# Side-chain swaps in an antibody against a bacterial protein

The starting design is an antibody Fv that sits across helices and a loop of its target, a bacterial large polyvalent protein-associated domain-containing protein. All structures and binding effects here, however plausible, are computed rather than measured.

Target: MGIEEILQRDSKYKYMLLGRMQSDCEYYLGFGNRNQSRLWAGNEEKQIEYMKQLYNSFDEDEKPQWLSMSQILDYARQMIPSAE

Starting design: VH: EVQLLESGGGLVQPGGSLRLSCAASGFTDEYYLMSWVRQAPGKGLEWVSSIQELIGSTYYADSVKGRFTISRDNSKNTLYLQMNSLRAEDTAVYYCARTDLIIGSSDPDSDVWGQGTTVTVSS VL: QAVLTQPASLSASPGASASLTCTLRSGISVGDVAVYWYQQKPGSPPQYLLRYYSDKFKQQGSGVPSRFSGSKDASANAGILLISGLQSEDEADYYCMIISSLRLVFGGGTKLTVL

This is the structural model for those sequences.
Amino acid sequence: MGIEEILQRDSKYKYMLLGRMQSDCEYYLGFGNRNQSRLWAGNEEKQIEYMKQLYNSFDEDEKPQWLSMSQILDYARQMIPSAE
Amino acid sequence: EVQLLESGGGLVQPGGSLRLSCAASGFTDEYYLMSWVRQAPGKGLEWVSSIQELIGSTYYADSVKGRFTISRDNSKNTLYLQMNSLRAEDTAVYYCARTDLIIGSSDPDSDVWGQGTTVTVSS
Amino acid sequence: QAVLTQPASLSASPGASASLTCTLRSGISVGDVAVYWYQQKPGSPPQYLLRYYSDKFKQQGSGVPSRFSGSKDASANAGILLISGLQSEDEADYYCMIISSLRLVFGGGTKLTVL
């Protein structure tokens, strides 16, 4: 399922997926030893890009309080060696 | 109006177990976060554990991982905290809290706490 | 490194204003989170005062006087609780909190003394 199809789903599905993708990042950075196979999107770059698009798909009043864009960018910093 | 009522506290010896309950009197929405927060005598607020119904994920403070289990019975609108292998440092008032997860929620009761239940771990 | 830092104590005179700060560690932008504030008096549970995300998205707790208000100082990466027209009953412990990764993250609390 591609990101365009995901973004067309109802809010409940999108909240569940965003929460799952955040949990995948936490595992990857912790006991997962940076194993990309546990990332829902399959790799670090796609994971972060999908999380950004999911987050931005919510109107301002529907943004989740458990995850911010700042946290998503922090996951990117830790999961993706600097784009240097 | 949503109200939370904790129960199940008491005096227990080190190594013992207790189960705390938090009964909710009101509508629950899967976009709420349910948490246990404790406060030791003379100390600040310490988050213990959370459960979010929609995601099904549970989270624990490092100090309680492997010893405490948070759970919820949706049919009874009740949150539980199973506490095993209790230690003296677990002595505290335990609060349950319900927090709205959506920034723009119009619910005037977006954050609700119970009155607390006291757990004392002592020989 | 603590996620939320609050000064341990603050004193102010009756009728004056107190500005209580809640500073987020680097890596978490105050602009991206709602900051929750609680008042706690001795022997009582914490009482929810308000939360502040932005001027458009803020909420006052039920029964909380309008002299309590929230704001943010982006340059300091801090949430702010402003208490104007201080009264003796405002003497209490004040905690800030944010939700991060489905955890409640509390500051250490500020003891406000009204002289």

Numbering runs sequentially along each chain, without an antibody scheme. Binder residues are marked VH or VL; all others belong to the target.

CDR-H3 forms backbone hydrogen bonds with target Asp61, Lys63 and Gln65. VH Ile55, VH Leu101, VL Ile99 and VL Leu102 gather around Trp66. CDR-H1 and CDR-H2 cover helical Lys12 and Tyr15, while VL loops reach Ser68, Ser70 and Gln71. Each variant is built on the best design so far, called the template, and compared with it.

## 1. VL Asp32Asn

In which direction, if any, does VL Asp32Asn move binding?

Result: Downward; predicted binding deteriorates. In CDR-L1, the aspartate rests against Ser68 and Ser70 and hydrogen-bonds to the Ser70 backbone. Asparagine is similar in size but neutral, and may accept that bond less well. The variant cannot be placed reliably, so this is tentative. The template stays.

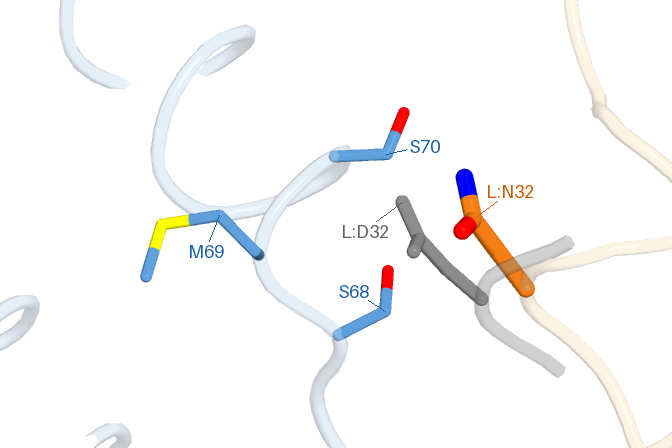
VL Asp32Asn, with the old side chain gray, the new one orange, and target Ser68, Met69 and Ser70 blue. Here and below, any dashes link polar atoms that lie close in one sampled model; the text counts only contacts that most of the models share.

## 2. VH Leu101Trp

If the binder carried VH Leu101Trp, would binding get stronger?

Result: No, it is predicted to weaken. This CDR-H3 leucine lies against Trp66 and pairs its backbone with that of Gln65. A bulky indole might crowd that arrangement, though no dependable structure emerges to show it. Leucine stays.

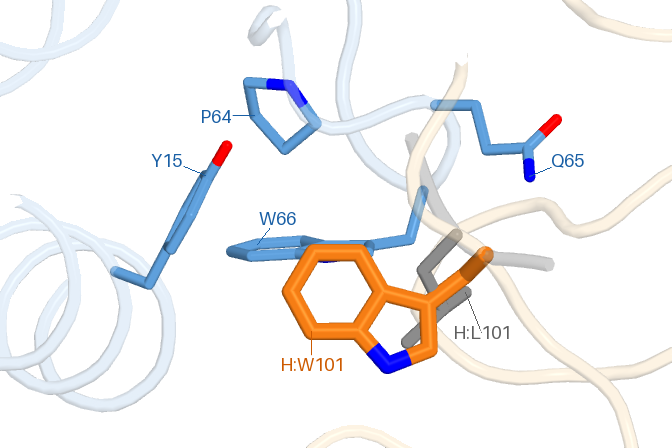
VH Leu101Trp with target Tyr15, Pro64, Gln65 and Trp66.

## 3. VH Leu54Asn and VH Ile103Ala

Do VH Leu54Asn and VH Ile103Ala together improve recognition?

Result: No, predicted recognition worsens greatly. The CDR-H2 leucine covers Lys12, Tyr15 and Met16, and the CDR-H3 isoleucine leans on Lys63 and Gln65. Both swaps remove nonpolar surface, a plausible cost, but the new pose is uncertain and their effects cannot be separated. Neither is kept.

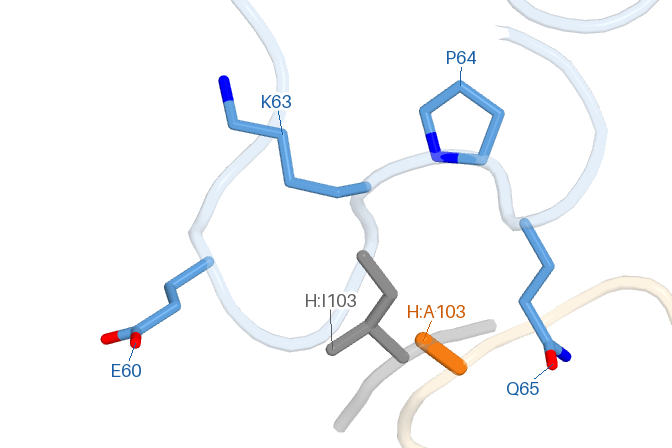
VH Ile103Ala with target Glu60, Lys63, Pro64 and Gln65.

## 4. VH Ile102Arg

Does VH Ile102Arg compromise recognition?

Result: No, predicted recognition improves. In CDR-H3, isoleucine sits against Tyr15 and Glu62, whereas arginine only grazes Tyr15, Asp61, Lys63 and Gln65. The hydrogen bond from VH Tyr59 to Ser23 also disappears. Contacts do not explain the gain, although a positive charge may suit the acidic stretch from Glu60 to Glu62. This variant becomes the template.

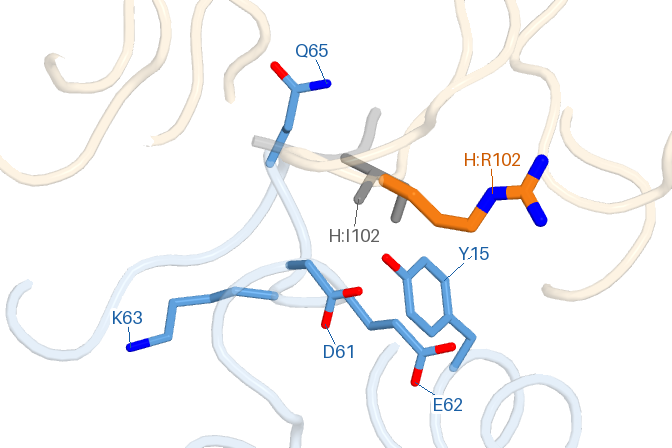
VH Ile102Arg with target Tyr15, Asp61, Glu62, Lys63 and Gln65.

## 5. VH Ser57Val and VH Gly104Lys

Is it correct that the variant with VH Ser57Val and VH Gly104Lys outperforms the template?

Result: No; predicted performance is on par. Valine gives up a faint CDR-H2 contact with Ser23. In CDR-H3, lysine trades glycine's backbone hydrogen bond to Asp61 for a salt bridge. Elsewhere, VL Arg103 pairs with Glu26, while VL packing around Gln65 loosens. Gains and losses may cancel, and the template stands.

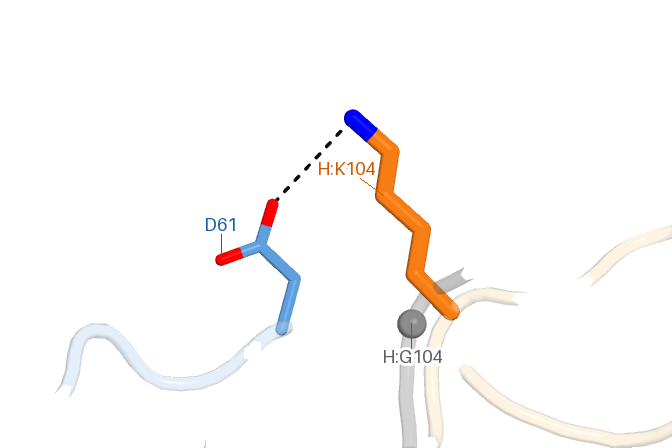
VH Gly104Lys with target Asp61.

## 6. VL Leu102Arg

Statement: VL Leu102Arg would impair recognition. True?

Result: True, recognition is predicted to suffer. Arginine keeps this CDR-L3 position's contact with Trp66 and adds a hydrogen bond to Gln22, but VH Ile55 leaves Gly19 and Trp66 for Met16. The new bond apparently cannot repay disturbing the hydrophobic cluster. Leucine stays.

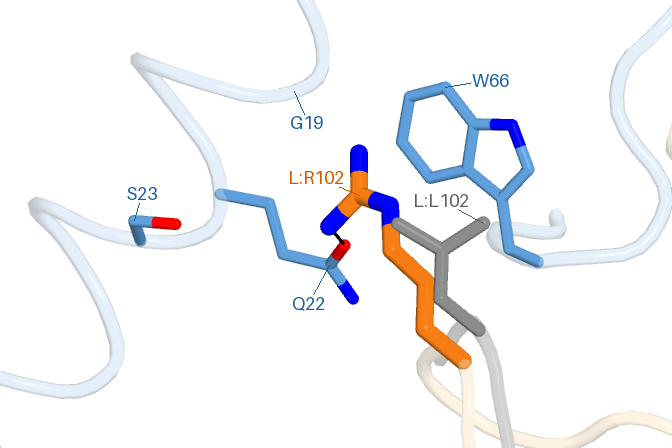
VL Leu102Arg with target Gly19, Gln22, Ser23 and Trp66.

## 7. VL Asp32Glu

Which way, if at all, does binding shift with VL Asp32Glu?

Result: Upward; predicted binding improves. In the current template, aspartate touches Ser68 and hydrogen-bonds to Ser70. Glutamate lies against both serines and bonds to the backbone as well as the side chain of Ser70. Its extra methylene seems to improve reach while preserving the charge. The swap joins the template.

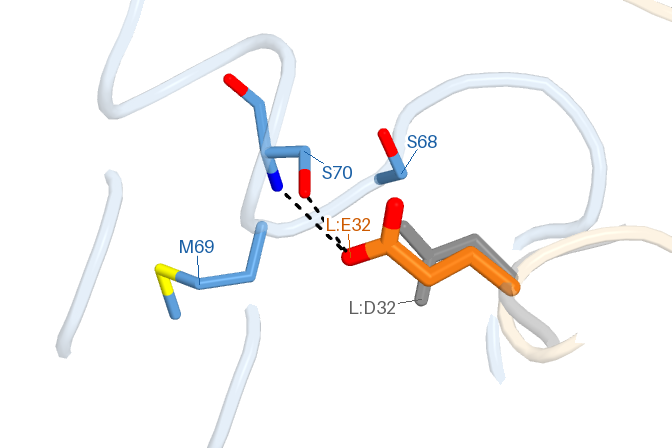
VL Asp32Glu with target Ser68, Met69 and Ser70.

## 8. VL Leu102Arg

If this updated template carried VL Leu102Arg, would binding get stronger?

Result: No, it is predicted to weaken sharply. Like leucine, arginine meets Trp66, but this time it makes no bond to Gln22. VH Ile55 again loses Gly19 and Trp66, and VH Leu54 leaves Lys12. A charged group seems poorly suited to this nonpolar cluster, and the swap is dropped.

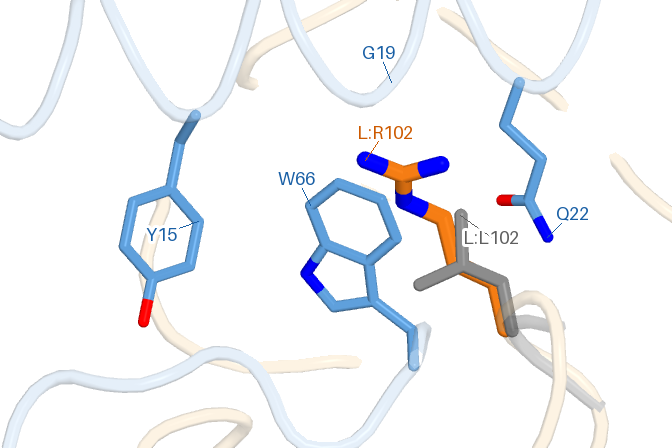
VL Leu102Arg with target Tyr15, Gly19, Gln22 and Trp66.

## 9. VH Gln52Phe

Does VH Gln52Phe confer improved recognition?

Result: No, predicted recognition is far worse. The CDR-H2 glutamine has no consistent target contact. Phenylalanine reaches Trp66, but VH Ile55 loses its place there, and the salt bridge from VL Lys56 to Glu60 breaks. The added ring may displace better packing than it supplies. Glutamine stays.

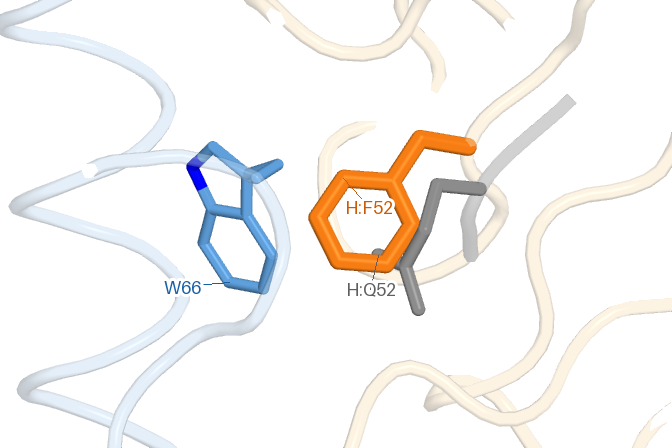
VH Gln52Phe with target Trp66.

## 10. VH Ile103Arg and VL Val33Tyr

Do VH Ile103Arg and VL Val33Tyr compromise recognition?

Result: No, predicted recognition improves. Isoleucine rests against Asp61, Lys63 and Gln65. Arginine forms a salt bridge with Glu60, a hydrogen bond to Tyr55 and a backbone pairing with Lys63, while VL Lys56 releases Glu60. In CDR-L1, tyrosine brushes Ser68 and Gln71, where valine has no lasting contact. Arginine's chemistry suits the acidic patch, but neither swap is tested alone, so the gain belongs to the pair. Both enter the template.

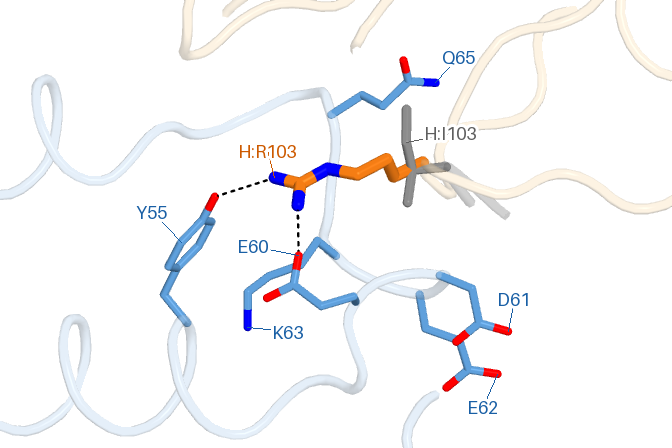
VH Ile103Arg with target Tyr55, Glu60, Asp61, Glu62, Lys63 and Gln65.

## 11. VL Glu32Asp and VL Leu102Pro

Is it correct that the variant with VL Glu32Asp and VL Leu102Pro outperforms the template?

Result: No; it is predicted to underperform badly. Aspartate bonds to Ser68 and Ser70 but loses the Ser70 backbone, undoing an earlier gain. Proline still touches Trp66, yet VH Ile55 slips off it. Proline's short, rigid ring may add to the harm, though its share is unknown. Neither is kept.

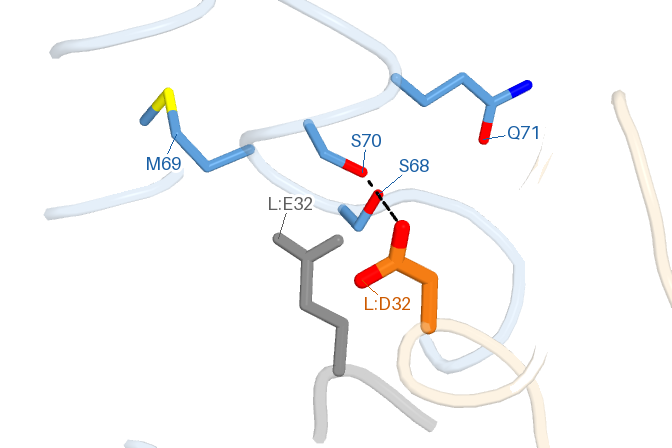
VL Glu32Asp with target Ser68, Met69, Ser70 and Gln71.

## 12. VH Leu54Pro

For VH Leu54Pro, what is the direction of any change in binding?

Result: Downward; predicted binding deteriorates steeply. Leucine contacts Lys12, whereas proline meets Met16. Although VH Asp29 gains a salt bridge to Lys12, VH Tyr31 and VL Glu32 lose their bonds to the target backbone, and VH Ile55 loses Trp66. Proline may reshape CDR-H2 and so shift the wider interface. Leucine stays.

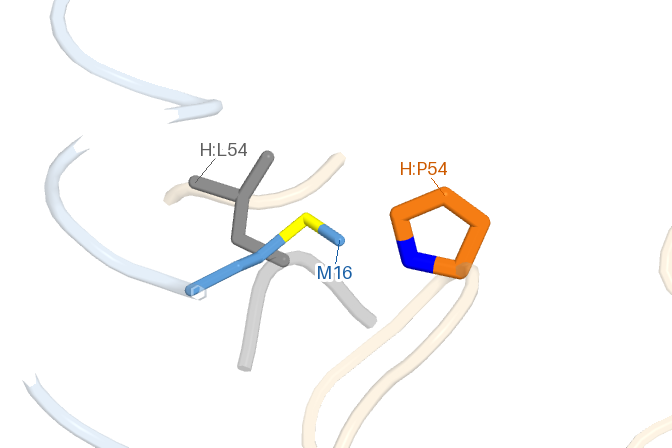
VH Leu54Pro with target Met16, the old binder overlaid on the new pose.

## 13. VH Tyr31Trp and VH Arg102Tyr

If the binder carried VH Tyr31Trp and VH Arg102Tyr, would binding get stronger?

Result: No, it is expected to be much weaker. In CDR-H1, tryptophan still covers Lys12 and Tyr15 but lacks tyrosine's hydrogen bond to the Lys12 backbone. VH Tyr102 keeps arginine's contacts with Glu62 and Gln65, without its charge. The missing bond, the missing charge or both could be responsible. The template stands.

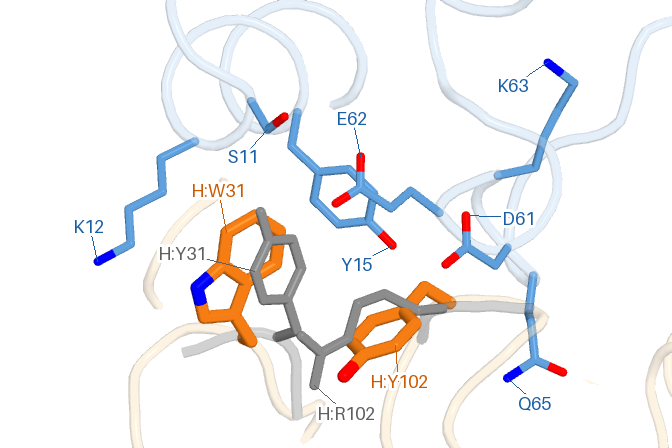
VH Tyr31Trp and VH Arg102Tyr with target residues including Lys12, Tyr15, Glu62 and Gln65.

## 14. VH Gln52Phe

On the present template, does VH Gln52Phe improve recognition?

Result: No, predicted recognition worsens. Glutamine still has no stable target partner, and the ring now settles against Tyr15. VH Ile55 again loses Trp66, which suggests that this loss matters wherever the ring lands. Glutamine stays.

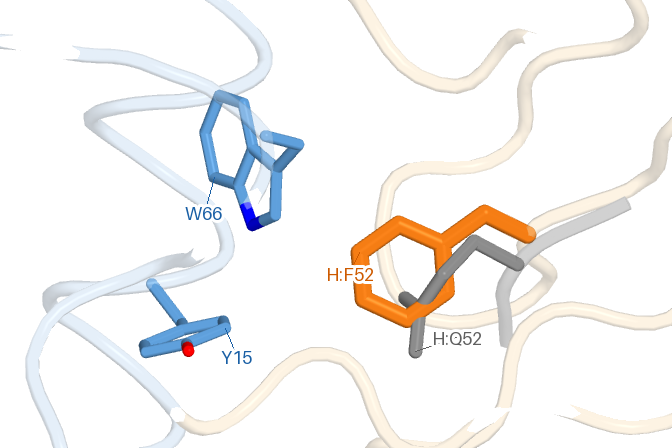
VH Gln52Phe with target Tyr15 and Trp66.

## 15. VL Arg51His

Does VL Arg51His compromise recognition?

Result: No, predicted recognition is essentially unaffected. This framework arginine only skims Gln65, and histidine makes no persistent contact. So marginal an interaction probably contributes little. The template keeps arginine.

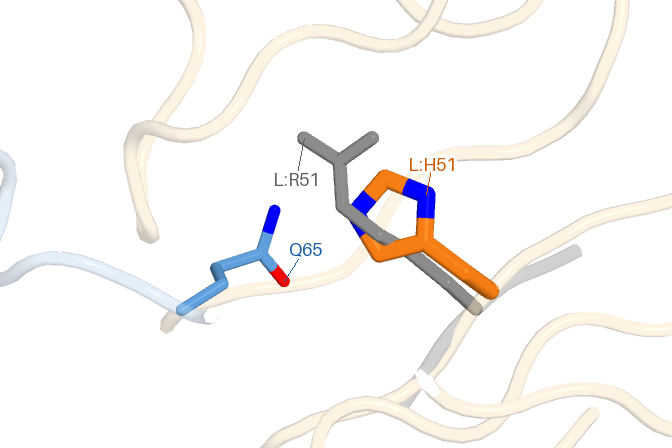
VL Arg51His with target Gln65.

## 16. VH Arg102Trp and VH Arg103Tyr

Is it correct that the variant with VH Arg102Trp and VH Arg103Tyr outperforms the template?

Result: No; predicted binding falls far short. Between them, the arginines engage Tyr55, Glu60, Glu62, Lys63 and Gln65. Two neutral aromatics probably match this acidic surface poorly, but the modelled complex is too uncertain to reveal their contacts, and neither can be singled out. Both are dropped.

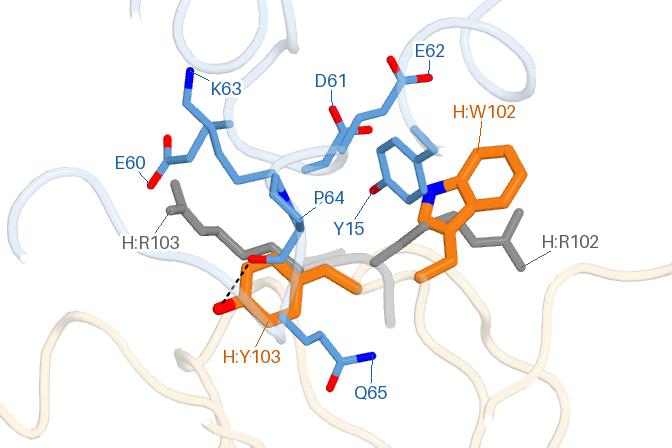
VH Arg102Trp and VH Arg103Tyr with target Tyr15 and Glu60 through Gln65.

## 17. VH Arg103Lys

Statement: VH Arg103Lys would impair recognition. True?

Result: True, predicted recognition is impaired. Lysine preserves the Glu60 salt bridge and the Lys63 contacts, but the hydrogen bond to Tyr55 vanishes, and VH Arg102 loses Glu62. Charge alone seems insufficient: arginine's longer, forked side chain can serve Glu60 and Tyr55 at once. Arginine stays.

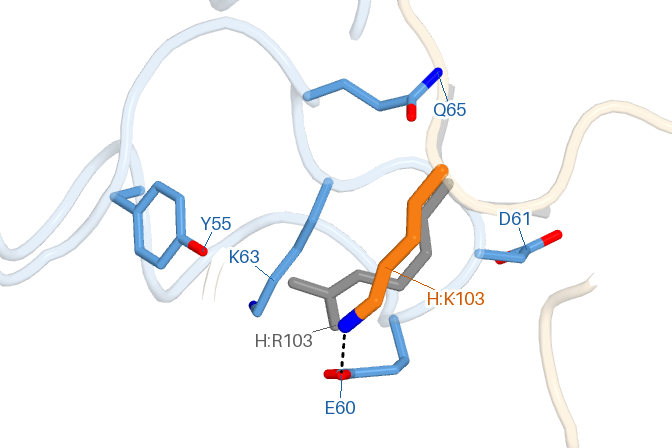
VH Arg103Lys with target Tyr55, Glu60, Asp61, Lys63 and Gln65.

## What this target wants

The best design is variant 10, carrying VH Ile102Arg, VH Ile103Arg, VL Asp32Glu and VL Val33Tyr. It is predicted to bind far better than the start, with a confidently modelled interface.

Final design: VH: EVQLLESGGGLVQPGGSLRLSCAASGFTDEYYLMSWVRQAPGKGLEWVSSIQELIGSTYYADSVKGRFTISRDNSKNTLYLQMNSLRAEDTAVYYCARTDLRRGSSDPDSDVWGQGTTVTVSS VL: QAVLTQPASLSASPGASASLTCTLRSGISVGEYAVYWYQQKPGSPPQYLLRYYSDKFKQQGSGVPSRFSGSKDASANAGILLISGLQSEDEADYYCMIISSLRLVFGGGTKLTVL

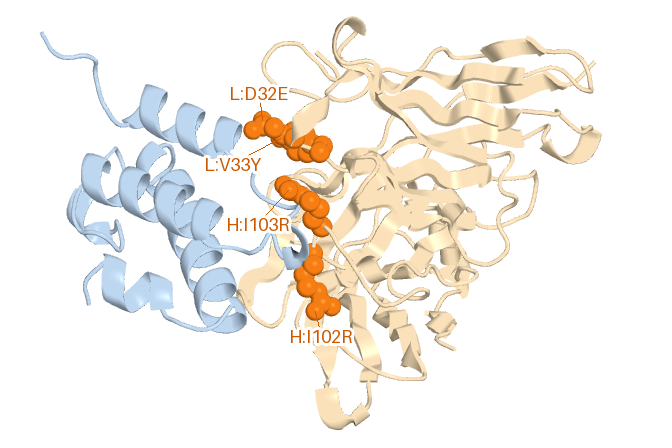
The final complex, target pale blue and binder pale orange, with side chains that differ from the start as orange spheres.

The predictions favor an aliphatic cluster around target Trp66, made of VH Ile55, VH Leu101, VL Ile99 and VL Leu102. Every variant seen to separate VH Ile55 from Trp66 fares worse, even when it gains other contacts.

Beside that cluster, they favor a CDR-H3 that keeps its backbone bonds and presents arginine at VH 102 and VH 103 to the acidic Glu60 to Glu62 stretch. At VL 32, glutamate suits the Ser68 and Ser70 site best of the residues tried. Against the Lys12 helix, the favored design retains VH Tyr31 and nonpolar VH Leu54. The separate value of VL Tyr33 is unknown.

The predictions disfavor phenylalanine at VH 52, tryptophan at VH 101, arginine at VL 102 and proline at VH 54, as well as the pairs that put aromatics in place of CDR-H3 arginines. Even conservative choices, such as asparagine at VL 32 or lysine at VH 103, carry a predicted cost.